Mutations in a minibinder against a DNA polymerase V subunit

The target was the autoproteolytic subunit of the translesion error-prone DNA polymerase V from Marinobacter, or possibly one domain of it: IEKTLDLNELCIEHPAATFFVRVQGESMIEAGIFPDDVLVVDRSLRAGHGDIIIASLRSEMTVKQLHLTPPPVRLLPRNPAFAPIVLGEDDVLEVFGVVTNVVRSLRRGGKA

The starting design was a minibinder of 63 residues: MIEITFKGKNGERFTIIIPFTEERLEFALDMAERFIKVLKKSKNIKFKLRIEYEGKIKEFEYN

Predicted starting complex, target first:
Amino acid sequence: IEKTLDLNELCIEHPAATFFVRVQGESMIEAGIFPDDVLVVDRSLRAGHGDIIIASLRSEMTVKQLHLTPPPVRLLPRNPAFAPIVLGEDDVLEVFGVVTNVVRSLRRGGKA
Amino acid sequence: MIEITFKGKNGERFTIIIPFTEERLEFALDMAERFIKVLKKSKNIKFKLRIEYEGKIKEFEYN
């Protein structure tokens, strides 16, 4: 097969609905998301159980795994050092998008 | 391009990156506004907004 690989085609299904998030934190390391990774986020997708999402809860932005079933609904960190967030009846979760890909540079020292 | 940089409650740093073409400028601005609304509601969160458009860069800081 002789065709070029275009990373935009590989990672971005809906360009008009896609934004990116660079994260410097450790709450999701067991999901393979490490500090300085760039997350590809698609806001046209409906978030489902097990999806990693960018969301606002209690006026705070967060990156977590969505746990819908069995109840209660939770936002799960993927690091044992961080606690799950259990959603109560008065909580409003605003999902900004579903993380579809992680892009990681393996050469540190590049200019930002 | 629009970048919004802030720290979350647990000390994690986030940079939201919204690339855009001229055709999609309004969409990018609307998306950025949604994030800014959330950040402005958060107690004591500082954030930086950087907008690059037509070779010009504008930066804003909010406390």
């Amino acid at each position: 097969i002789e065709k070029t690989l275009d990373l935009n085609e590989l990672c971005i299904e809906h360009p008009a609905a896609t934004f990116f998030v660079r994260v410097q934190g450790e709450s999701m390391i067991e999901a393979g998301i490490f500090p300085d990774d760039v997350l590809v986020v698609d806001r046209s997708l409906r978030a489902g159980h097990g999806d990693i999402i960018i969301a606002s809860l209690r006026s705070e932005m967060t990156v977590k795994q969505l746990h819908l079933t069995p109840p209660p609904v939770r936002l799960l960190p993927r690091n044992p050092a961080f606690a799950p967030i259990v959603l109560g009846e008065d909580d409003v979760l605003e999902v900004f998008g579903v993380v579809t890909n992680v892009v990681r540079s393996l050469r540190r020292g590049g200019k930002a | 391009m629009i970048e919004i940089t802030f720290k979350g409650k647990n000390g994690e740093r986030f940079t939201i990156i919204i690339p855009f073409t001229e055709e999609r400028l309004e969409f990018a601005l609307d998306m950025a506004e949604r994030f800014i609304k959330v950040l402005k509601k958060s107690k004591n969160i500082k954030f930086k907004l950087r907008i690059e458009y037509e070779g010009k860069i504008k930066e804003f800081e909010y406390n």

In the starting model, the binder's second strand ran alongside a target strand, with binder R13, T15 and I17 making backbone hydrogen bonds to target Q24, R22 and F20. The binder's first helix lay across a hydrophobic patch formed by target F19, M61 and F96, with target R43 at its edge. All structures and effects of mutation described here were computed, not measured. Each mutant was made from, and compared with, the best design so far, called the baseline.

1. F to Q at position 35 replaced a helix residue whose ring rested on target F19, M61 and F96. With this mutation, the predicted affinity fell. The glutamine only grazed target F19, R43 and F96, and the binder shifted, losing packing against target F20 and A16. A flexible, polar amide was probably a poor substitute for an aromatic ring on so hydrophobic a surface.

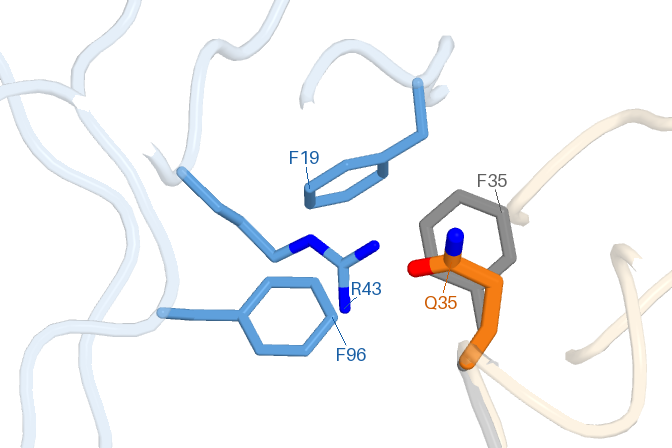
F to Q at position 35, with the old binder laid onto the new pose, the old side chain in gray, the new one in orange, and target F19, R43 and F96 in blue. Each close-up shows one of several predicted models, with close polar atoms joined by dashes; the text goes by what most predictions agree on, which may be fewer bonds.

2. I to K at position 18 changed a second-strand residue that lightly touched target F19. Predicted binding was, tentatively, unchanged, and the mutation was not kept. The lysine lay against target F19 and hydrogen bonded to the backbone of target P15 and T18. Those bonds may only have repaid the cost of taking water away from a charged group.

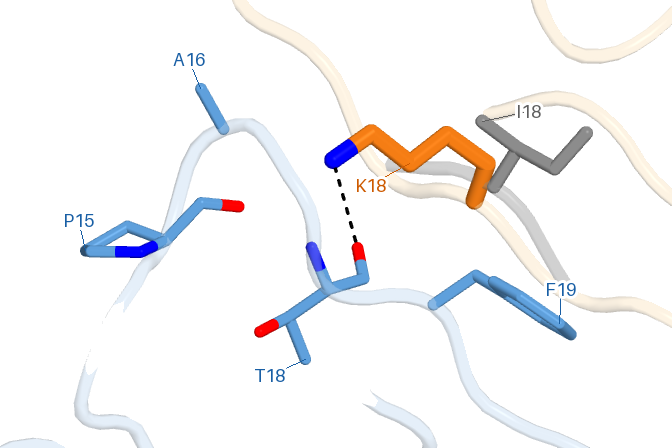
I to K at position 18, beside target P15, A16, T18 and F19.

3. V to L at position 38 lengthened a helix side chain that sat on target M61 and F96. This mutant's computed binding trailed that of the baseline. Leucine still reached target F96 but traded M61 for E94, while binder F27 lost contact with target A16. Exchanging a methionine for an acidic neighbour probably suited a hydrocarbon side chain poorly.

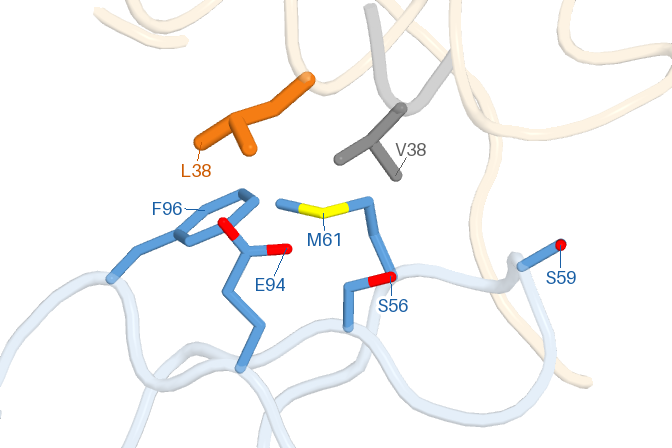
V to L at position 38, with target S56, S59, M61, E94 and F96.

4. A to G at position 28 removed a methyl group from a helix residue with no consistent target contact. The mutant was predicted to engage the target more strongly and became the baseline. Glycine made no consistent contact either, but binder P19 now packed against target F19. Although glycine usually destabilizes a helix, here it may have let the nearby loop settle against the target.

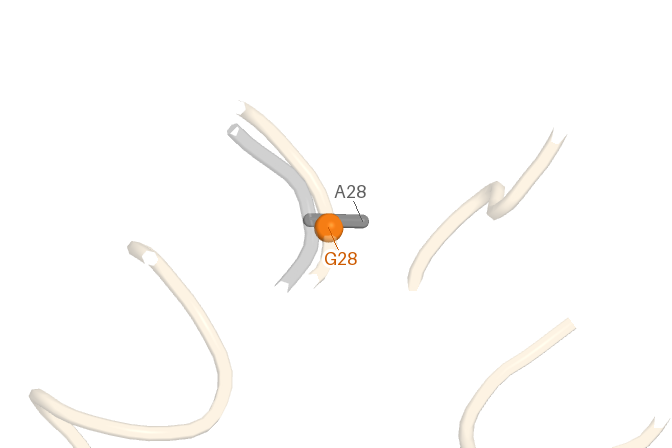
A to G at position 28, with no target residue near enough to draw.

5. L to M at position 39 altered a helix residue that just brushed target M61. The mutant was expected to bind far worse. Methionine touched M61 just as lightly, but three packing contacts disappeared elsewhere: binder F14 with target M61, binder I16 with target V21, and binder P19 with target F19. New contacts between binder S42 and target S59 did not compensate. The leucine may have held the binder's own helix and strands in position.

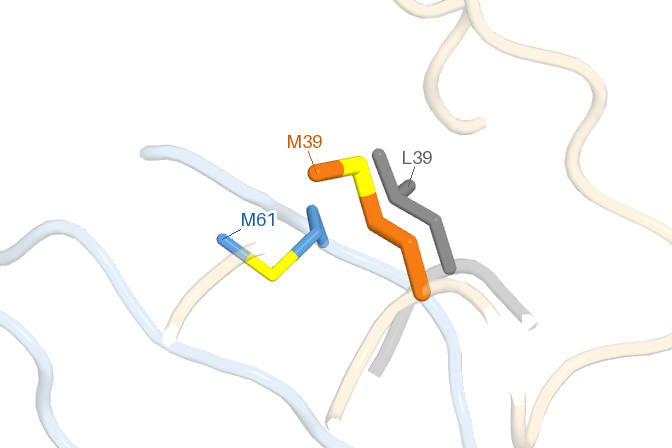
L to M at position 39, next to target M61.

6. V to Y at position 38 put a large ring in place of the valine, which in this baseline touched target S56, S59, M61 and F96. Were the binder to adopt it, the predicted result would be essentially no change in binding, so valine stayed. Tyrosine kept the packing with target S56, M61 and F96, and hydrogen bonded to S56 and the M61 backbone. There was evidently room for bulk, though binder E12 lost its hydrogen bonds to target S27, perhaps offsetting any gain.

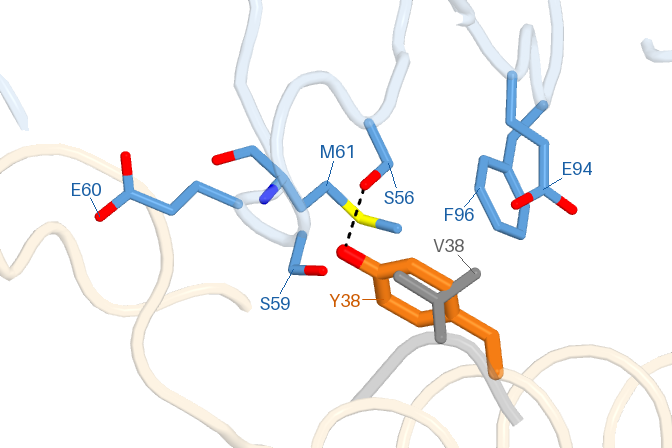
V to Y at position 38, among target S56, S59, E60, M61, E94 and F96.

7. F to L at position 6 changed a first-strand residue that leaned on target M61. With leucine there, the modelled affinity fell sharply. The M61 contact survived, but binder R13, I16 and P19 lost their packing against target Q24, V21 and F19, respectively, while binder V38 picked up target E94 and binder I45 picked up target S59. Such scattered changes suggested that the ring had also braced the binding face from within.

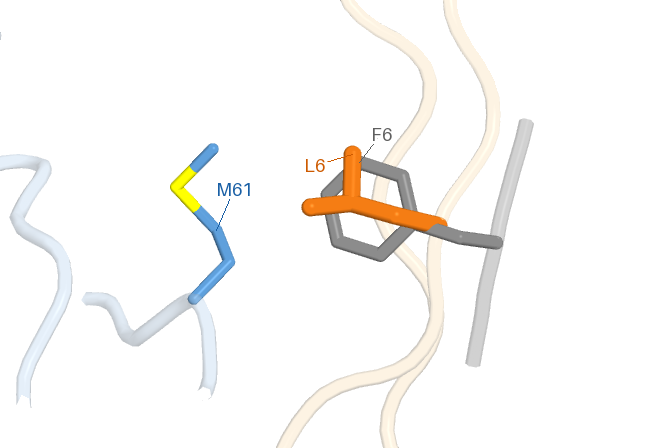
F to L at position 6, next to target M61.

8. T to A at position 15 trimmed a second-strand residue whose backbone paired with target R22. Binding afterwards appeared unchanged in the prediction, and threonine was retained. Alanine made the same backbone bond, which probably explained the tolerance. Elsewhere, binder S42 gained a hydrogen bond to the backbone of target S59, and binder F14 lost its packing with target M61.

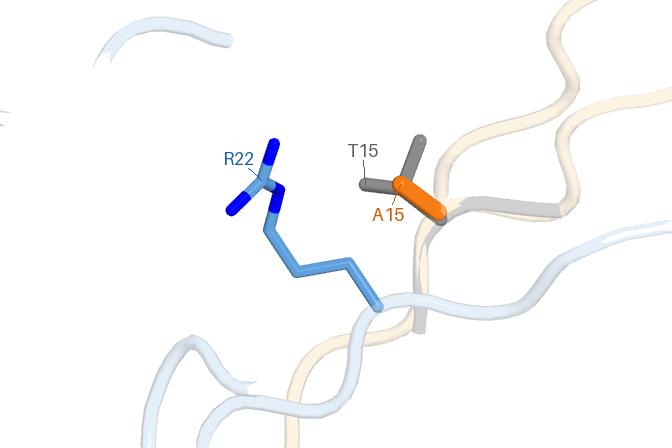
T to A at position 15, opposite target R22.

9. V to I at position 38 added one carbon to the side chain lying against target S56, S59, M61 and F96. Predicted binding fell short of the baseline's. Isoleucine retained only F96; binder P19 also came off target F19, and binder R34 lost a salt bridge to target E94. Leucine and isoleucine had both given up M61, whereas the tolerated tyrosine had kept it, so touching M61 and F96 together seemed more important than size.

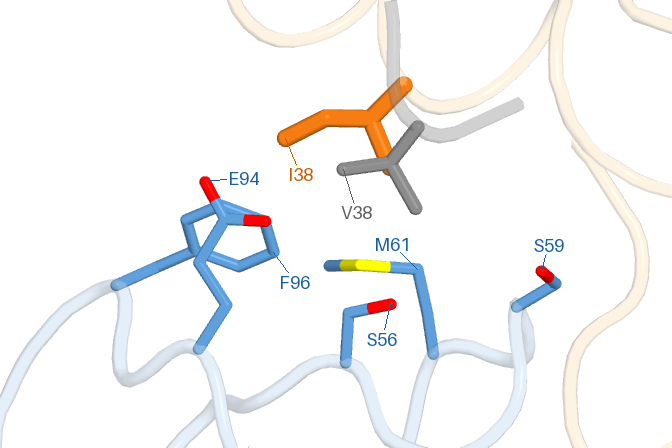
V to I at position 38, with target S56, S59, M61, E94 and F96.

10. K to R at position 41 exchanged basic residues at the end of the helix, where lysine had skimmed target S59. In the model, the mutant engaged the target about as strongly as the baseline did, and it was not carried forward. Arginine formed a salt bridge with target E94. Ion pairs near the rim of an interface compete with water, which may be why this one added little.

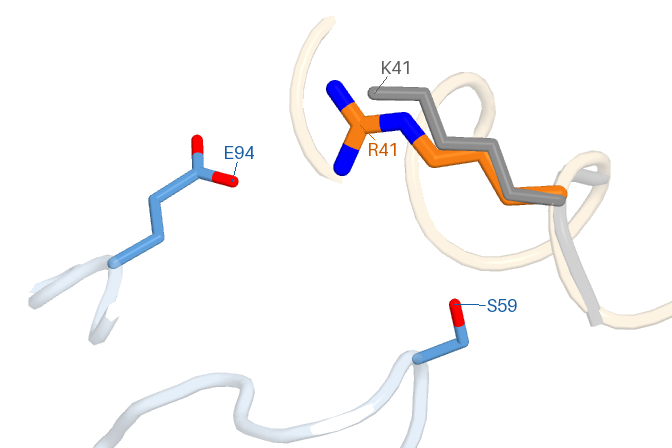
K to R at position 41, near target S59 and E94.

11. F to W at position 14 enlarged a second-strand ring that nestled among target V21, V23, M61, T62 and V63. The mutant was predicted to bind better and became the baseline, with G28 retained. Tryptophan touched the same five residues, and its broader ring probably filled the space between the two target strands more fully. Binder E12 exchanged its hydrogen bonds to target S27 for packing against target V23 and Q24, and binder F27 took over from binder I16 on target F19.

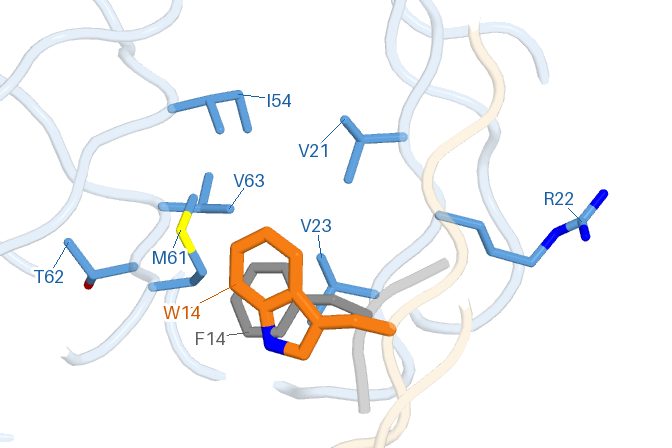
F to W at position 14, among target V21, R22, V23, I54, M61, T62 and V63.

12. K to L at position 40 removed a charge from a helix residue with no regular target partner. Were the binder to take on this mutation, no real change in binding would be expected, and the baseline stood. Leucine found no partner either, so its hydrophobic surface presumably went unused by the target.

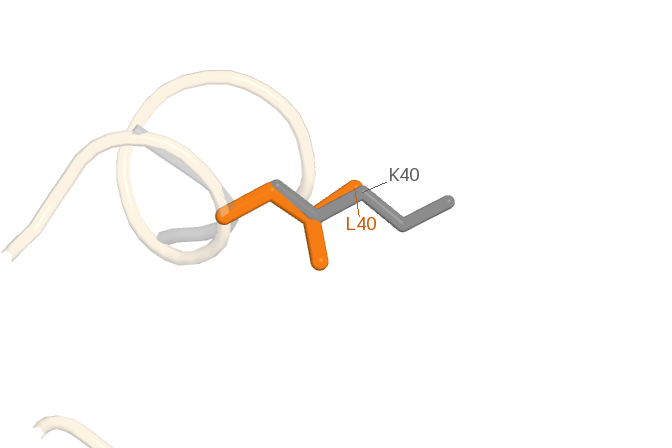
K to L at position 40, with no target residue close enough to show.

13. R to K at position 13 altered a second-strand residue that packed against target Q24 and paired with its backbone. With lysine, the computed affinity stayed about where it was, and arginine remained. Both contacts persisted, suggesting that neither needed arginine's guanidinium group.

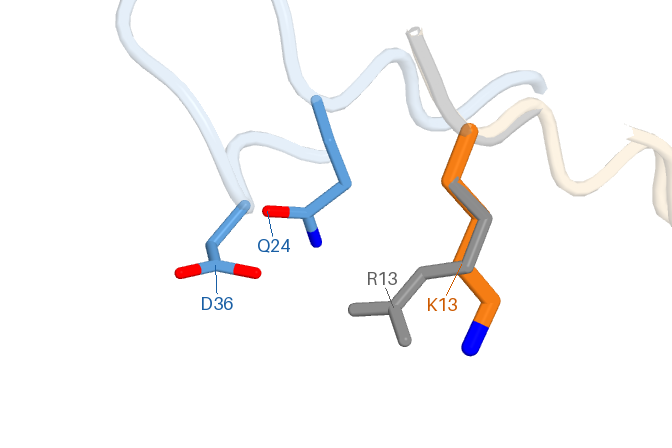
R to K at position 13, with target Q24 and D36.

14. K to R at position 37 changed a helix residue that had no lasting contact with the target. The tentative prediction was unchanged binding, and the mutation was left behind. Arginine also stayed clear of the target. Binder W14 gained a contact with target I54, apparently too minor to matter.

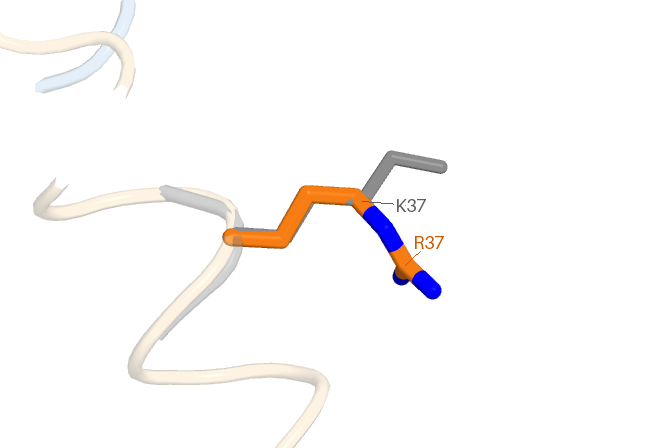
K to R at position 37, with no target residue within drawing range.

15. P to K at position 19 replaced the loop residue just after the second strand, which lay against target F19 and F20. The mutant's predicted binding lagged behind the baseline's. Lysine made only glancing contact with target F20. Binder R24 also lost its hydrogen bond to the backbone of target P15, and binder F27 came away from target A17 and T18. Proline's rigid ring probably both supplied a compact nonpolar surface and set the path of the loop into the helix.

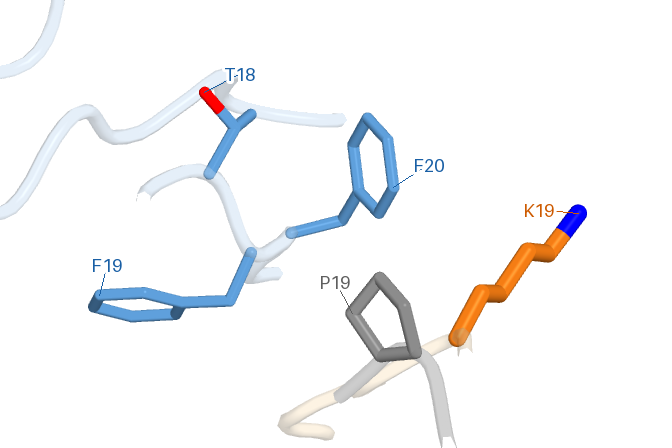
P to K at position 19, beside target T18, F19 and F20.

16. K to N at position 41 put a short, neutral side chain where lysine had lightly touched target S59. The mutant was modelled as engaging the target about as strongly as the baseline, which stayed in place. Asparagine brushed S59 in the same way, and binder W14 reached target I54. With lysine, arginine and asparagine faring alike, charge at this position seemed to count for little.

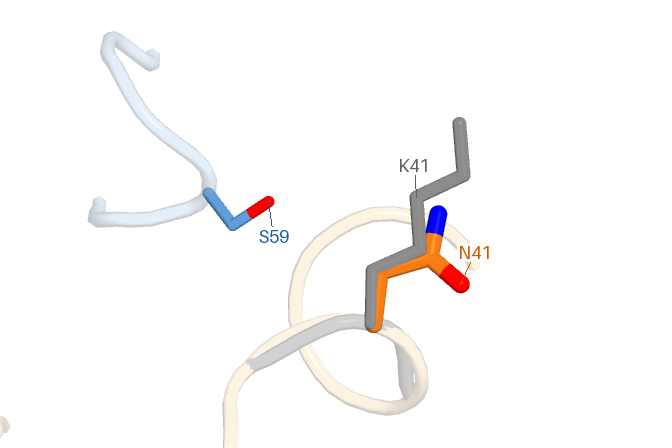
K to N at position 41, near target S59.

17. E to S at position 33 removed an acidic helix side chain that made no persistent target contact. The mutant was predicted to bind about equally well and was not kept. Serine made no such contact either, consistent with a position outside the binding face.

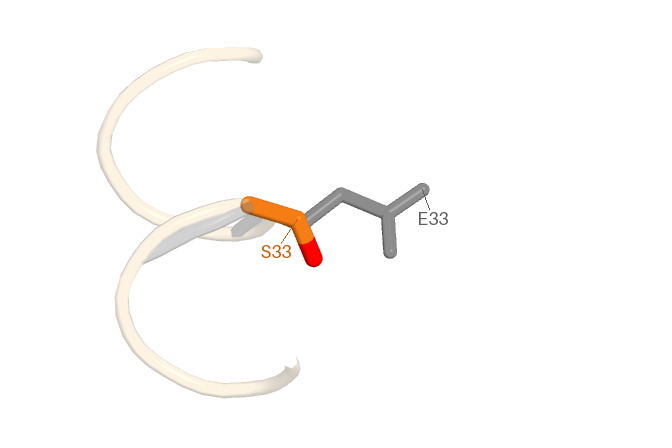
E to S at position 33, with no target residue near enough to appear.

18. I to M at position 17 changed a second-strand residue that paired with the backbone of target F20 and packed against it. Were the binder to carry methionine here, predicted binding would be much the same, so isoleucine stayed. Methionine preserved both contacts and added target V21, while binder W14 touched target I54. The extra packing may have been balanced by the cost of ordering a more flexible side chain.

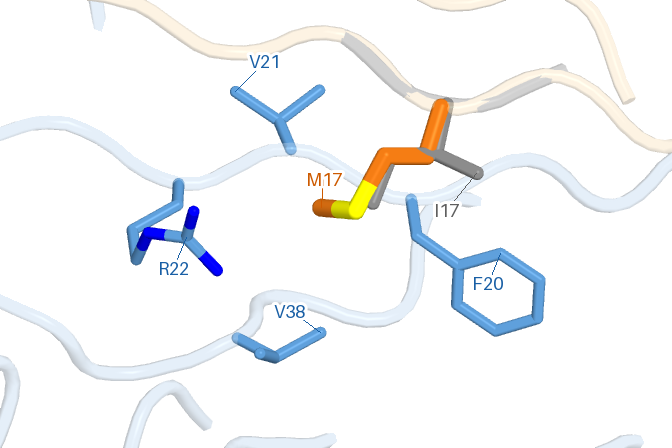
I to M at position 17, with target F20, V21, R22 and V38.

The best design carried two mutations, A to G at position 28 and F to W at position 14. Its interface was modelled with confidence, and it was predicted to bind far better than the starting design.

Its sequence was: MIEITFKGKNGERWTIIIPFTEERLEFGLDMAERFIKVLKKSKNIKFKLRIEYEGKIKEFEYN

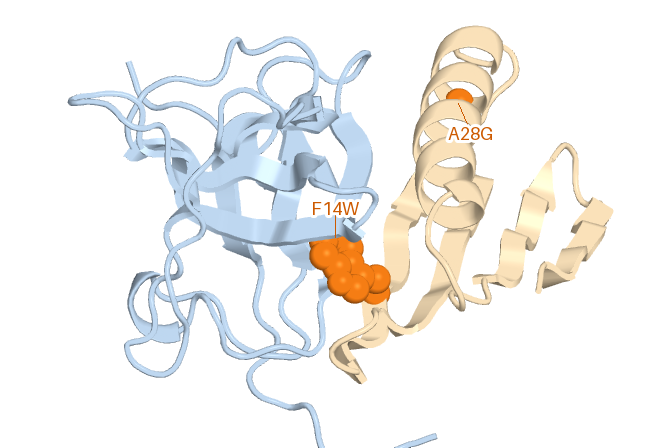
The whole final complex, with the target in pale blue, the binder in pale orange, and the side chains that differ from the start as orange spheres.

Taken together, the predictions favored a binder that paired a strand with target F20, R22 and Q24 and covered the neighbouring hydrophobic surface. Binder positions 13, 15 and 17 made that pairing through the backbone, and each tolerated the one substitution tried. The packing positions were more selective. The models preferred tryptophan at 14 against target V21, V23 and M61 to V63, phenylalanine at 35 over target F19, M61 and F96, and phenylalanine at 6 beside target M61. Position 38 did best with a side chain touching both target M61 and F96, as valine and tyrosine did, and position 19 with proline against target F19 and F20.

Glycine at 28 and leucine at 39 were also favored despite little or no direct contact, probably because they shaped the binding face. The predictions argued against polar replacements at 19 and 35, and against treating hydrophobic residues as interchangeable at 6, 38 and 39. Extra hydrogen bonds or a salt bridge from positions 18, 38 and 41 brought no clear predicted gain, nor did the changes at 33, 37 and 40, away from the target.